The starting design is a 94-residue minibinder that lays its first helix and a long loop against Immunity protein 22 of a Pedobacter polymorphic toxin system.

Target: MAIWQYTIEIIPRGALSDLGTLGFITLDDYNNFDFWENFDLEIEFFDSLTGGLERSRSWSGDIILYGDSESTCIRFFLEGSKISGIDVRIDFRYNYSEILNSVIEFCHLNGFVIIDNLEILDLNSIFFVHHIEKSEQFITYKRLFGDPI

Starting design: KIPRRLRREAYDVMEEAFRELKNDENGESFEDFFKDEEVRRRFRGDDFDDFEDIDFDGNPEDFERLLEKLINYVKDDKLKKKIEKTAEILEEYI

A model of the two together, with the target as the first chain:
């Protein structure tokens, strides 16, 4: 993953009923909890999320890729034919607030929440941009490239 | 079986490796990787229609074996060490 990229995951809000918490989760829970166990959604369900990105080839049959893996992209991880994970990479070199707003709007409308580095975040687009801009990844990017976003 | 964070790291390391291979020698290293006999037998079968798709179920042995083959084709020493480290950790789950 490039230094200009930042990765978040989205999961169904309903998965939290079994996990029982918002905010920070343990690494053990992140590693072992199946957020998608009770959710069997088709890829087309996410058309409003992915519609601005072109589906492209991935190196693995376990990954469906929308966009550019070195820039802005959305990745669907599969176990068999079932979605087992979704992540979003944003690219600090471009207007990343646009993709973030789209992701947060999708999550709000469809009952999803965001995981960012073991933290389950409540959906608020304005504060989420601010949250990312406080991250070590963003600070490192700014230090090396001197390119404000 | 594989912890989610380790699985995601393994995918990311493989992605970085394949990106290097695609950029190396006008993509010849990428093509050479998919012509490797063990890669074809283990991950692609006899089908030659599409050389960029590897069909594996993400079990630790498949991840580890794929990484071991990638070491033979990756030229960047920093990336080789990352691949070796990831493969070593995956062995604990085989």
């Amino acid at each position: 993953m490039a230094i200009w990229q930042y990765t978040i995951e989205i999961i169904p809000r309903g998965a939290l009923s079994d996990l029982g918490t918002l905010g920070f989760i343990t690494l053990d829970d992140y590693n072992n909890f199946d957020f998608w166990e009770n959710f069997d959604l088709e890829i087309e369900f996410f058309d409003s999320l992915t519609g601005g990105l072109e589906r492209s080839r991935s190196w693995s049959g376990d990954i469906i890729l929308y966009g550019d893996s070195e820039s802005t992209c959305i990745r669907f991880f599969l176990e068999g034919s079932k979605i087992s994970g979704i992540d979003v990479r944003i690219d600090f070199r471009y207007n990343y607030s646009e993709i973030l707003n789209s992701v947060i709007e999708f999550c709000h409308l469809n009952g999803f929440v965001i995981i960012d580095n073991l933290e389950i975040l409540d959906l608020n687009s304005i504060f989420f941009v601010h949250h990312i801009e406080k991250s070590e990844q963003f600070i490192t990017y700014k230090r090396l490239f001197g390119d404000p976003i | 079986k594989i912890p989610r964070r380790l699985r995601r790291e393994a995918y990311d390391v493989m992605e970085e490796a394949f990106r290097e291979l695609k950029n190396d020698e006008n993509g010849e290293s990428f093509e050479d990787f998919f012509k490797d006999e063990e890669v074809r037998r283990r991950f692609r079968g006899d089908d030659f229609d599409d050389f960029e798709d590897i069909d594996f179920d993400g079990n630790p042995e498949d991840f580890e074996r794929l990484l071991e083959k990638l070491i033979n084709y990756v030229k960047d020493d920093k990336l080789k060490k990352k691949i070796e480290k990831t493969a070593e950790i995956l062995e604990e789950y085989i």

All structures here are predicted, and the binding outcomes are computed from them rather than measured.

On the binder's helix, Arg4 grips target Tyr30, Asn31 and Phe35, while Tyr11, Met14 and Phe18 gather around target Trp59. Binder Asp12 and Glu15 form salt bridges with target Arg75 and Arg89. In the binder's loop, Asp50 and Glu52 pair with target Arg57.

This design is the first running best. Replacements are always in the binder and carry forward only when a variant takes the lead.

Q: What does Arg8Tyr + Tyr11Met + Asp12Trp + Glu52Gln do?

A: Predicted affinity is far lower. No reliable pose emerges, but the variant removes charges that paired with target Glu9, Arg75, Arg89 and Arg57, a plausible cost.

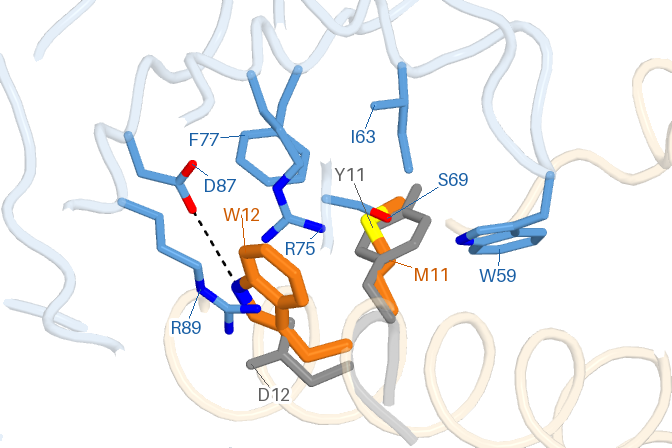
Tyr11Met and Asp12Trp, with old side chains gray and new ones orange, near target Trp59, Arg75 and Arg89 in blue. Dashes in these pictures mark polar contacts in a single prediction; the description keeps to bonds found in a majority of the models.

Q: How does Arg4Glu + Asp12Asn + Glu15Arg + Glu52Asp fare?

A: It is predicted to diminish binding greatly. Its placement is uncertain, though arginine at binder position 15 would probably repel target Arg75 and Arg89.

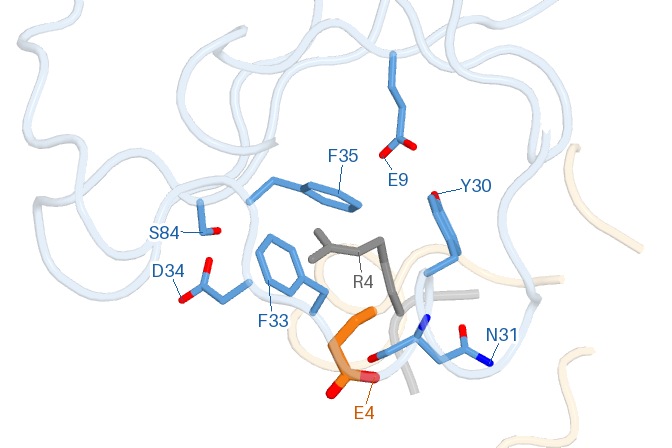
Arg4Glu beside target Tyr30, Asn31 and Phe35.

Q: What about Asp12Trp + Met14Val + Glu15Tyr + Ile54Leu?

A: The variant is far inferior by the score. Bulky aromatics displace the acids facing target Arg75 and Arg89, presumably leaving those charges unpaired, though no dependable pose shows this.

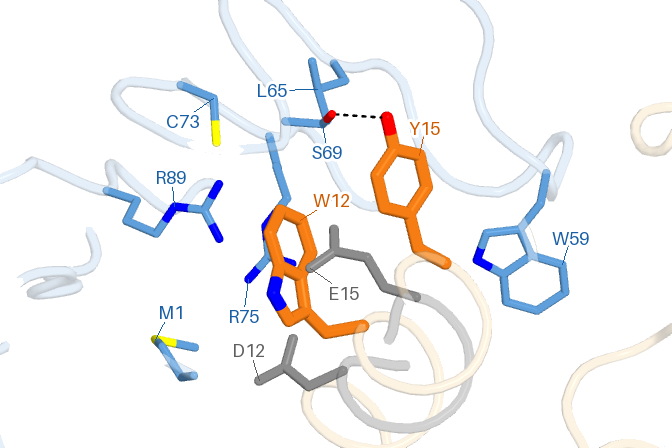
Asp12Trp and Glu15Tyr near target Arg75 and Arg89.

Q: What follows from Pro3Ile + Arg8Gln + Tyr11Trp + Phe18Arg?

A: Predicted affinity is much lower, and the pose is unresolved. Binder Tyr11 and Phe18 lay against target Trp59, where a larger ring and a charge may fit poorly.

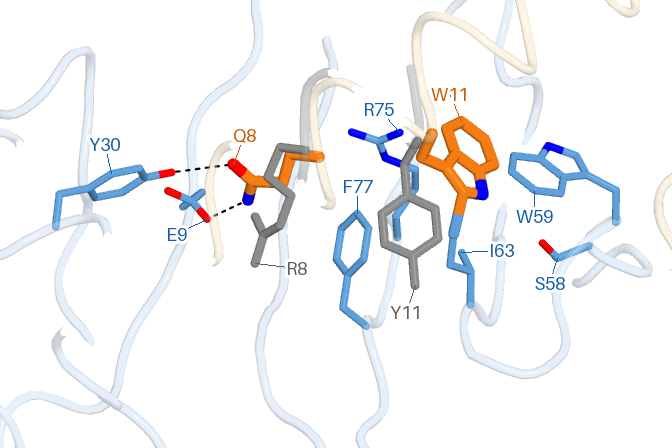
Tyr11Trp and Arg8Gln near target Glu9, Trp59 and Phe77.

Q: How does Pro3Met + Arg5Asn + Arg19Lys + Asp53Pro compare?

A: By the score, it is far inferior. Binder Asn5 loses arginine's contact with target Leu27. Binder Lys19 still touches target Glu70 but forms no salt bridge, so keeping a charge need not preserve its pairing.

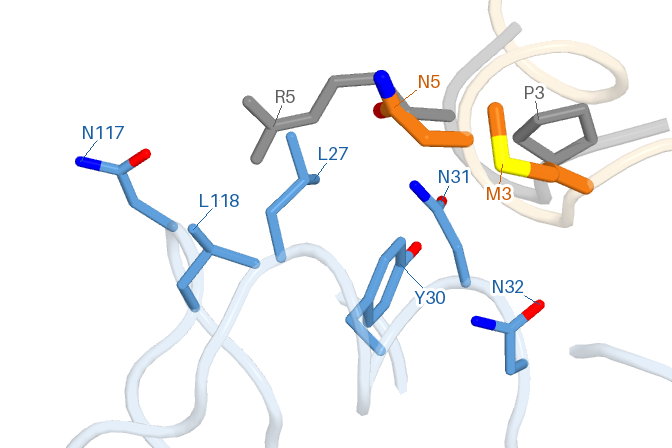
Arg5Asn and Pro3Met near target Leu27 and Asn31.

Q: What happens with Arg4Glu + Glu52Asp + Phe56Ser + Leu66Ile?

A: These are predicted to diminish binding sharply. No trustworthy pose results, but glutamate cannot donate the hydrogen bonds that binder Arg4's side chain gave the backbone of target Tyr30 and Phe33.

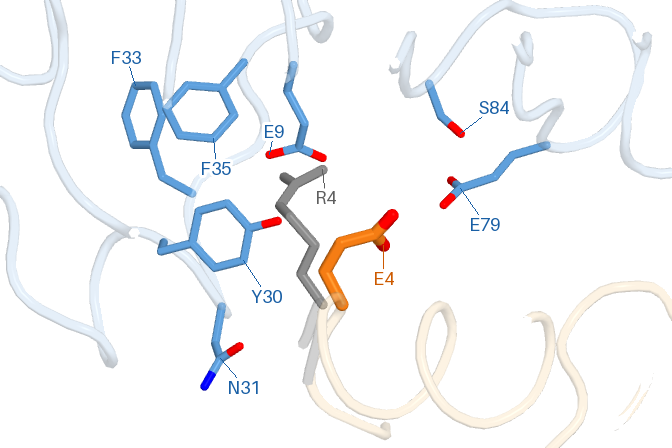
Arg4Glu, with the variant laid onto the earlier pose, near target Tyr30 and Phe33.

Q: And Arg4Ser + Asp12Asn + Met14Leu + Glu15Asp?

A: Predicted affinity is lower. Binder Ser4 trades the grip around target Tyr30 for a hydrogen bond to target Glu79. Binder Asn12 only hydrogen-bonds to target Arg75, while binder Asp15 retains the salt bridges, perhaps limiting the damage.

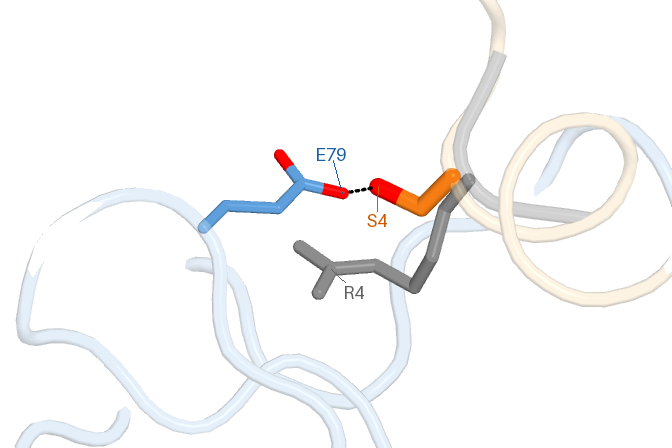
Arg4Ser near target Glu79, with the old binder laid onto the new pose.

Q: What does Met14Leu + Glu15Gln + Asp53Trp + Gly58Lys bring?

A: It is inferior by the score. Binder Leu14 still meets target Trp59, and binder Gln15 hydrogen-bonds to it, but the salt bridges from position 15 vanish, a likely cost. Binder Trp53 and Lys58 find no lasting partner.

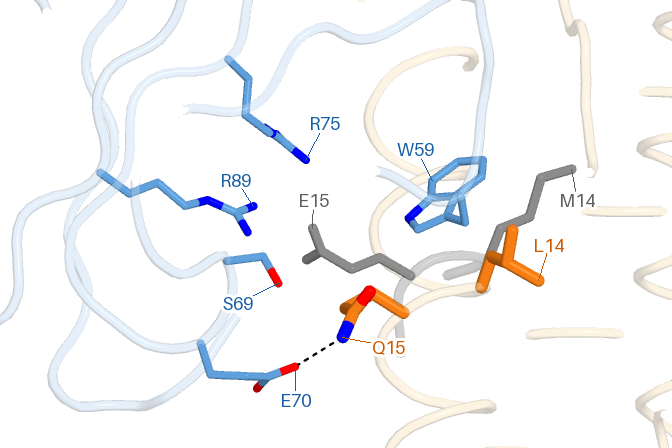
Glu15Gln and Met14Leu near target Trp59, Arg75 and Arg89.

Q: Where does Pro3His + Arg8Phe + Glu15Gln + Asp57Arg land?

A: Far lower in predicted affinity. Binder positions 8 and 15 lose the charges that paired with target Glu9, Arg75 and Arg89, but the pose is uncertain and no single replacement can be blamed.

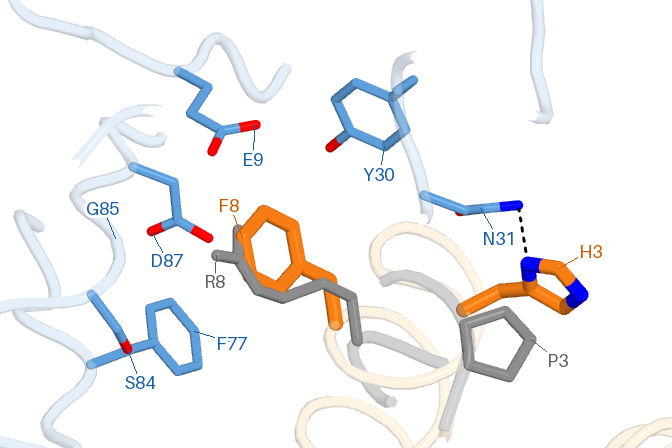
Arg8Phe and Pro3His near target Glu9, Asn31 and Phe77.

Q: What comes of Pro3Ala + Met14Leu + Asp53Trp + Phe56Val?

A: The set is predicted to diminish binding greatly. Binder Trp53 merely grazes target Gly61, binder Val56 has no stable contact, and binder Arg5 leaves target Leu27. These modest shifts hardly explain so large a drop.

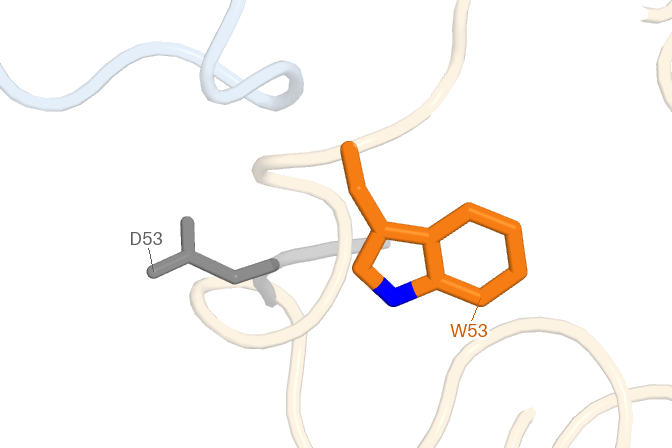
Asp53Trp, with the old binder laid onto the new pose and no target residue close enough to draw.

Q: How about Arg5Thr + Glu15Asp + Asp50Asn + Leu66Lys?

A: Predicted affinity is much lower. Here the shorter binder Asp15 misses target Arg75 and Arg89, and neutral binder Asn50 releases target Arg57. Those losses may outweigh binder Thr5's new contacts with target Tyr30 and Asn31.

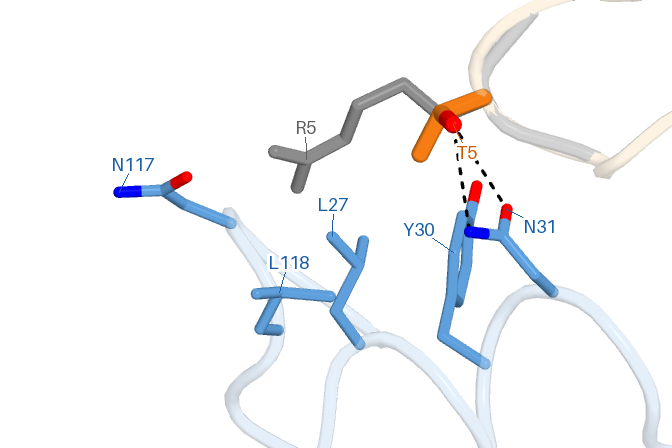
Arg5Thr near target Leu27, Tyr30 and Asn31.

Q: What does Arg41Lys + Asp53Asn + Asp55Lys + Lys82Arg do?

A: It is predicted to boost binding and becomes the running best. Binder Asp55 sat near the similarly negative target Asp62. Lysine forms a salt bridge there and hydrogen-bonds to the backbone of target Gly61 and Gly80. The other new residues make no steady contact, so turning repulsion into attraction is a plausible explanation, though it is not tested alone.

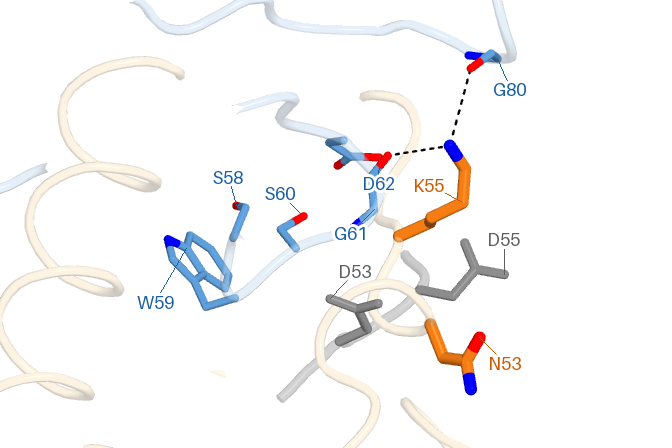
Asp55Lys and Asp53Asn near target Gly61, Asp62 and Gly80.

Q: How does Arg5Leu + Lys55Asn + Asp57Lys + Leu66Phe fare?

A: It is inferior to the new running best by the score. Binder Leu5 keeps contact with target Leu27, but binder Asn55 gives up the salt bridge to target Asp62, which binder Lys57 only brushes. Where the positive charge sits appears to matter.

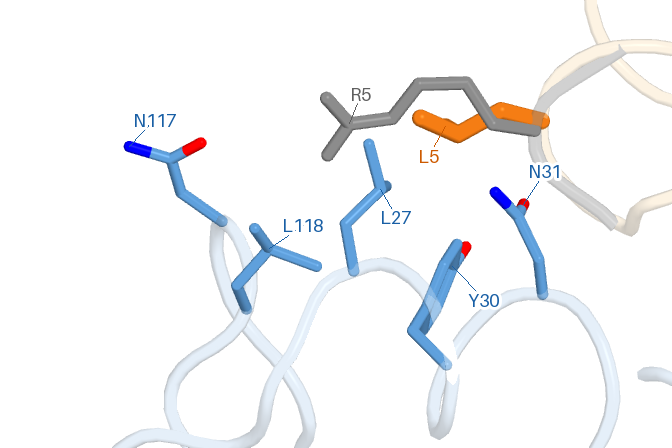
Arg5Leu near target Leu27 and Tyr30.

Q: And Ile2Val + Arg5Leu + Asp49Glu + Phe56Asn?

A: Predicted affinity is far lower. Binder position 5 slips from target Leu27, position 49 loses its backbone hydrogen bond to target Arg57, and position 56 leaves target Trp59. Any of these may contribute.

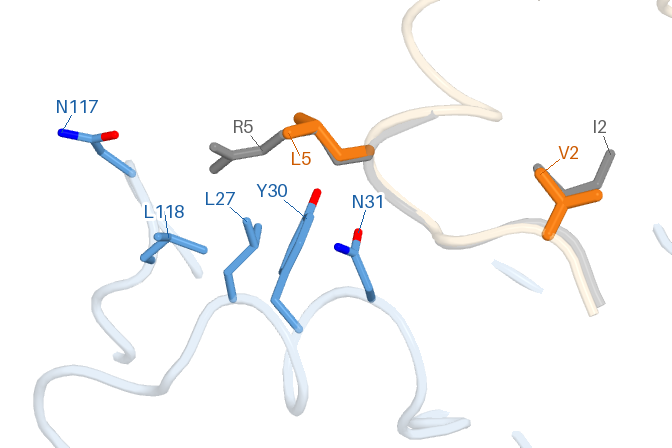
Arg5Leu and Ile2Val near target Leu27, Tyr30 and Asn31.

Q: What happens with Pro3Gln + Arg5Thr + Tyr11Trp + Glu15Gln?

A: This variant is predicted to diminish binding steeply and has no credible pose. Tryptophan may crowd binder Tyr11's niche among target Trp59, Ile63 and Phe77, while glutamine removes a charge facing the target arginines.

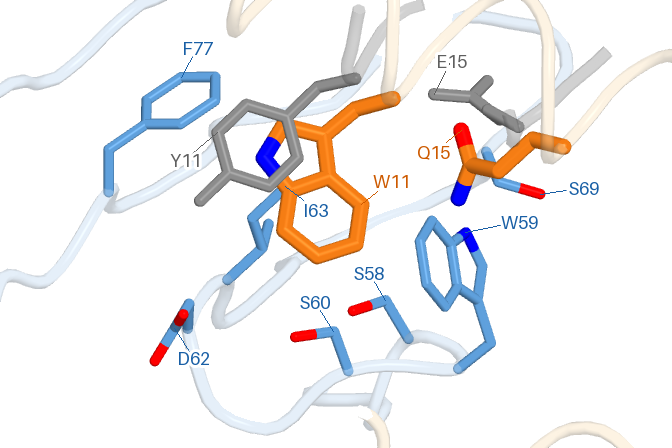
Tyr11Trp and Glu15Gln near target Trp59, Ile63 and Phe77.

Q: How does Arg4Glu + Glu15Arg + Arg19Tyr + Phe51Tyr compare?

A: It is far inferior by the score. Its placement is unclear, but reversing the charges at binder positions 4 and 15 probably disrupts the anchors around target Tyr30 and Arg75.

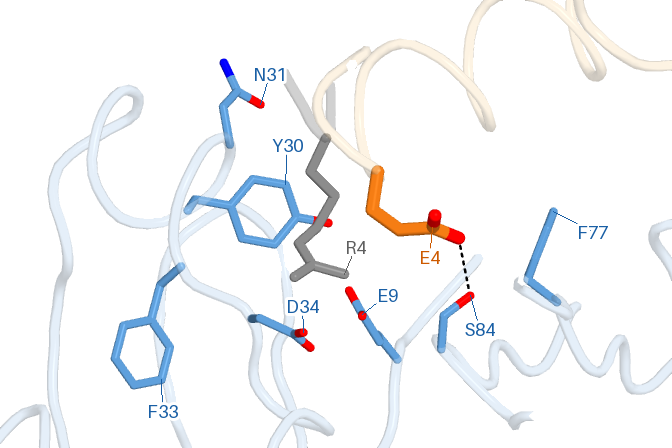
Arg4Glu near target Glu9, Tyr30 and Phe33.

Q: What follows from Arg8Phe + Phe51Glu + Phe56Leu + Asp57Asn?

A: Predicted affinity is higher, and all four replacements join the running best. Binder Arg8 paired with target Glu9 and Asp87 but lay near positive target Arg75; phenylalanine instead rests against target Glu9 and Phe77. Binder Asn57 keeps its hydrogen bonds while shedding a negative charge beside target Asp62. Reduced repulsion may outweigh the packing that binder positions 51 and 56 lose at target Trp59.

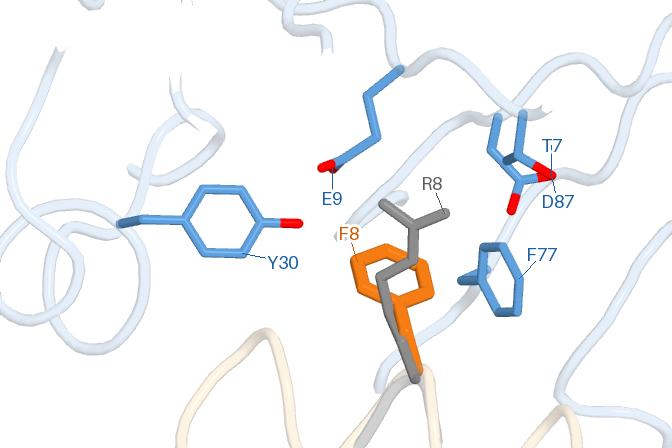
Arg8Phe near target Glu9, Phe77 and Asp87.

Q: What comes of Phe8Arg + Glu16Asp + Leu56Phe + Asp62Leu?

A: Predicted affinity is lower. Binder Arg8 regains its salt bridges and binder Phe56 returns to target Trp59, yet binder Arg4 and Asp50 lose their bridges to target Glu9 and Arg57, respectively. Local gains may thus carry costs elsewhere.

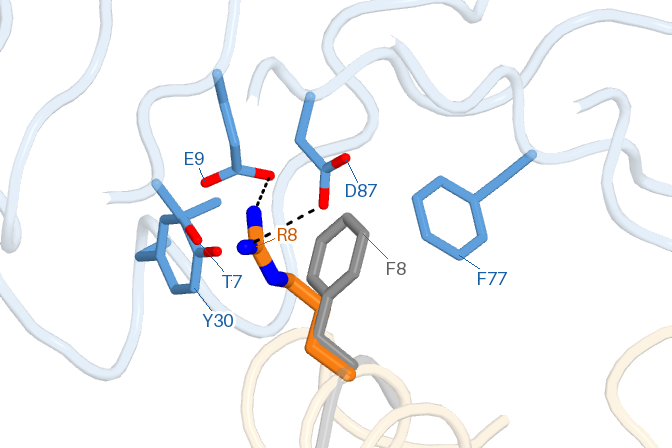
Phe8Arg near target Glu9, Phe77 and Asp87.

The overall best, far superior to the start by the score, carries Arg8Phe + Arg41Lys + Phe51Glu + Asp53Asn + Asp55Lys + Phe56Leu + Asp57Asn + Lys82Arg.

Final design: KIPRRLRFEAYDVMEEAFRELKNDENGESFEDFFKDEEVRKRFRGDDFDDEENIKLNGNPEDFERLLEKLINYVKDDKLKKRIEKTAEILEEYI

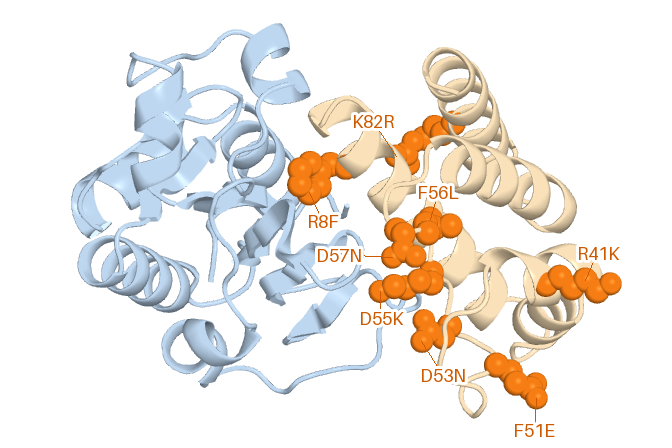
The final complex, with the target pale blue, the binder pale orange and side chains that differ from the start as orange spheres.

On the binder's helix, the predictions favor arginine at position 4, against target Tyr30 and Asn31, and acids at 12 and 15, facing target Arg75 and Arg89, with glutamate's reach apparently safer at 15. They favor keeping binder Tyr11, Met14 and Phe18 around target Trp59, and binder Arg5 and Arg19 at target Leu27 and Glu70. Phenylalanine at binder position 8 can suit target Phe77, depending on the accompanying replacements.

In the binder's loop, they favor acids at 50 and 52 for target Arg57, backbone hydrogen bonds along target Trp59 to Asp62, and lysine at 55 with a neutral residue at 57 beside target Asp62. They disfavor glutamate at binder position 4, tryptophan at 11, losing the acids at 12 or 15, and negative charge near target Asp62. Because the replacements come in groups, each of these preferences remains an inference.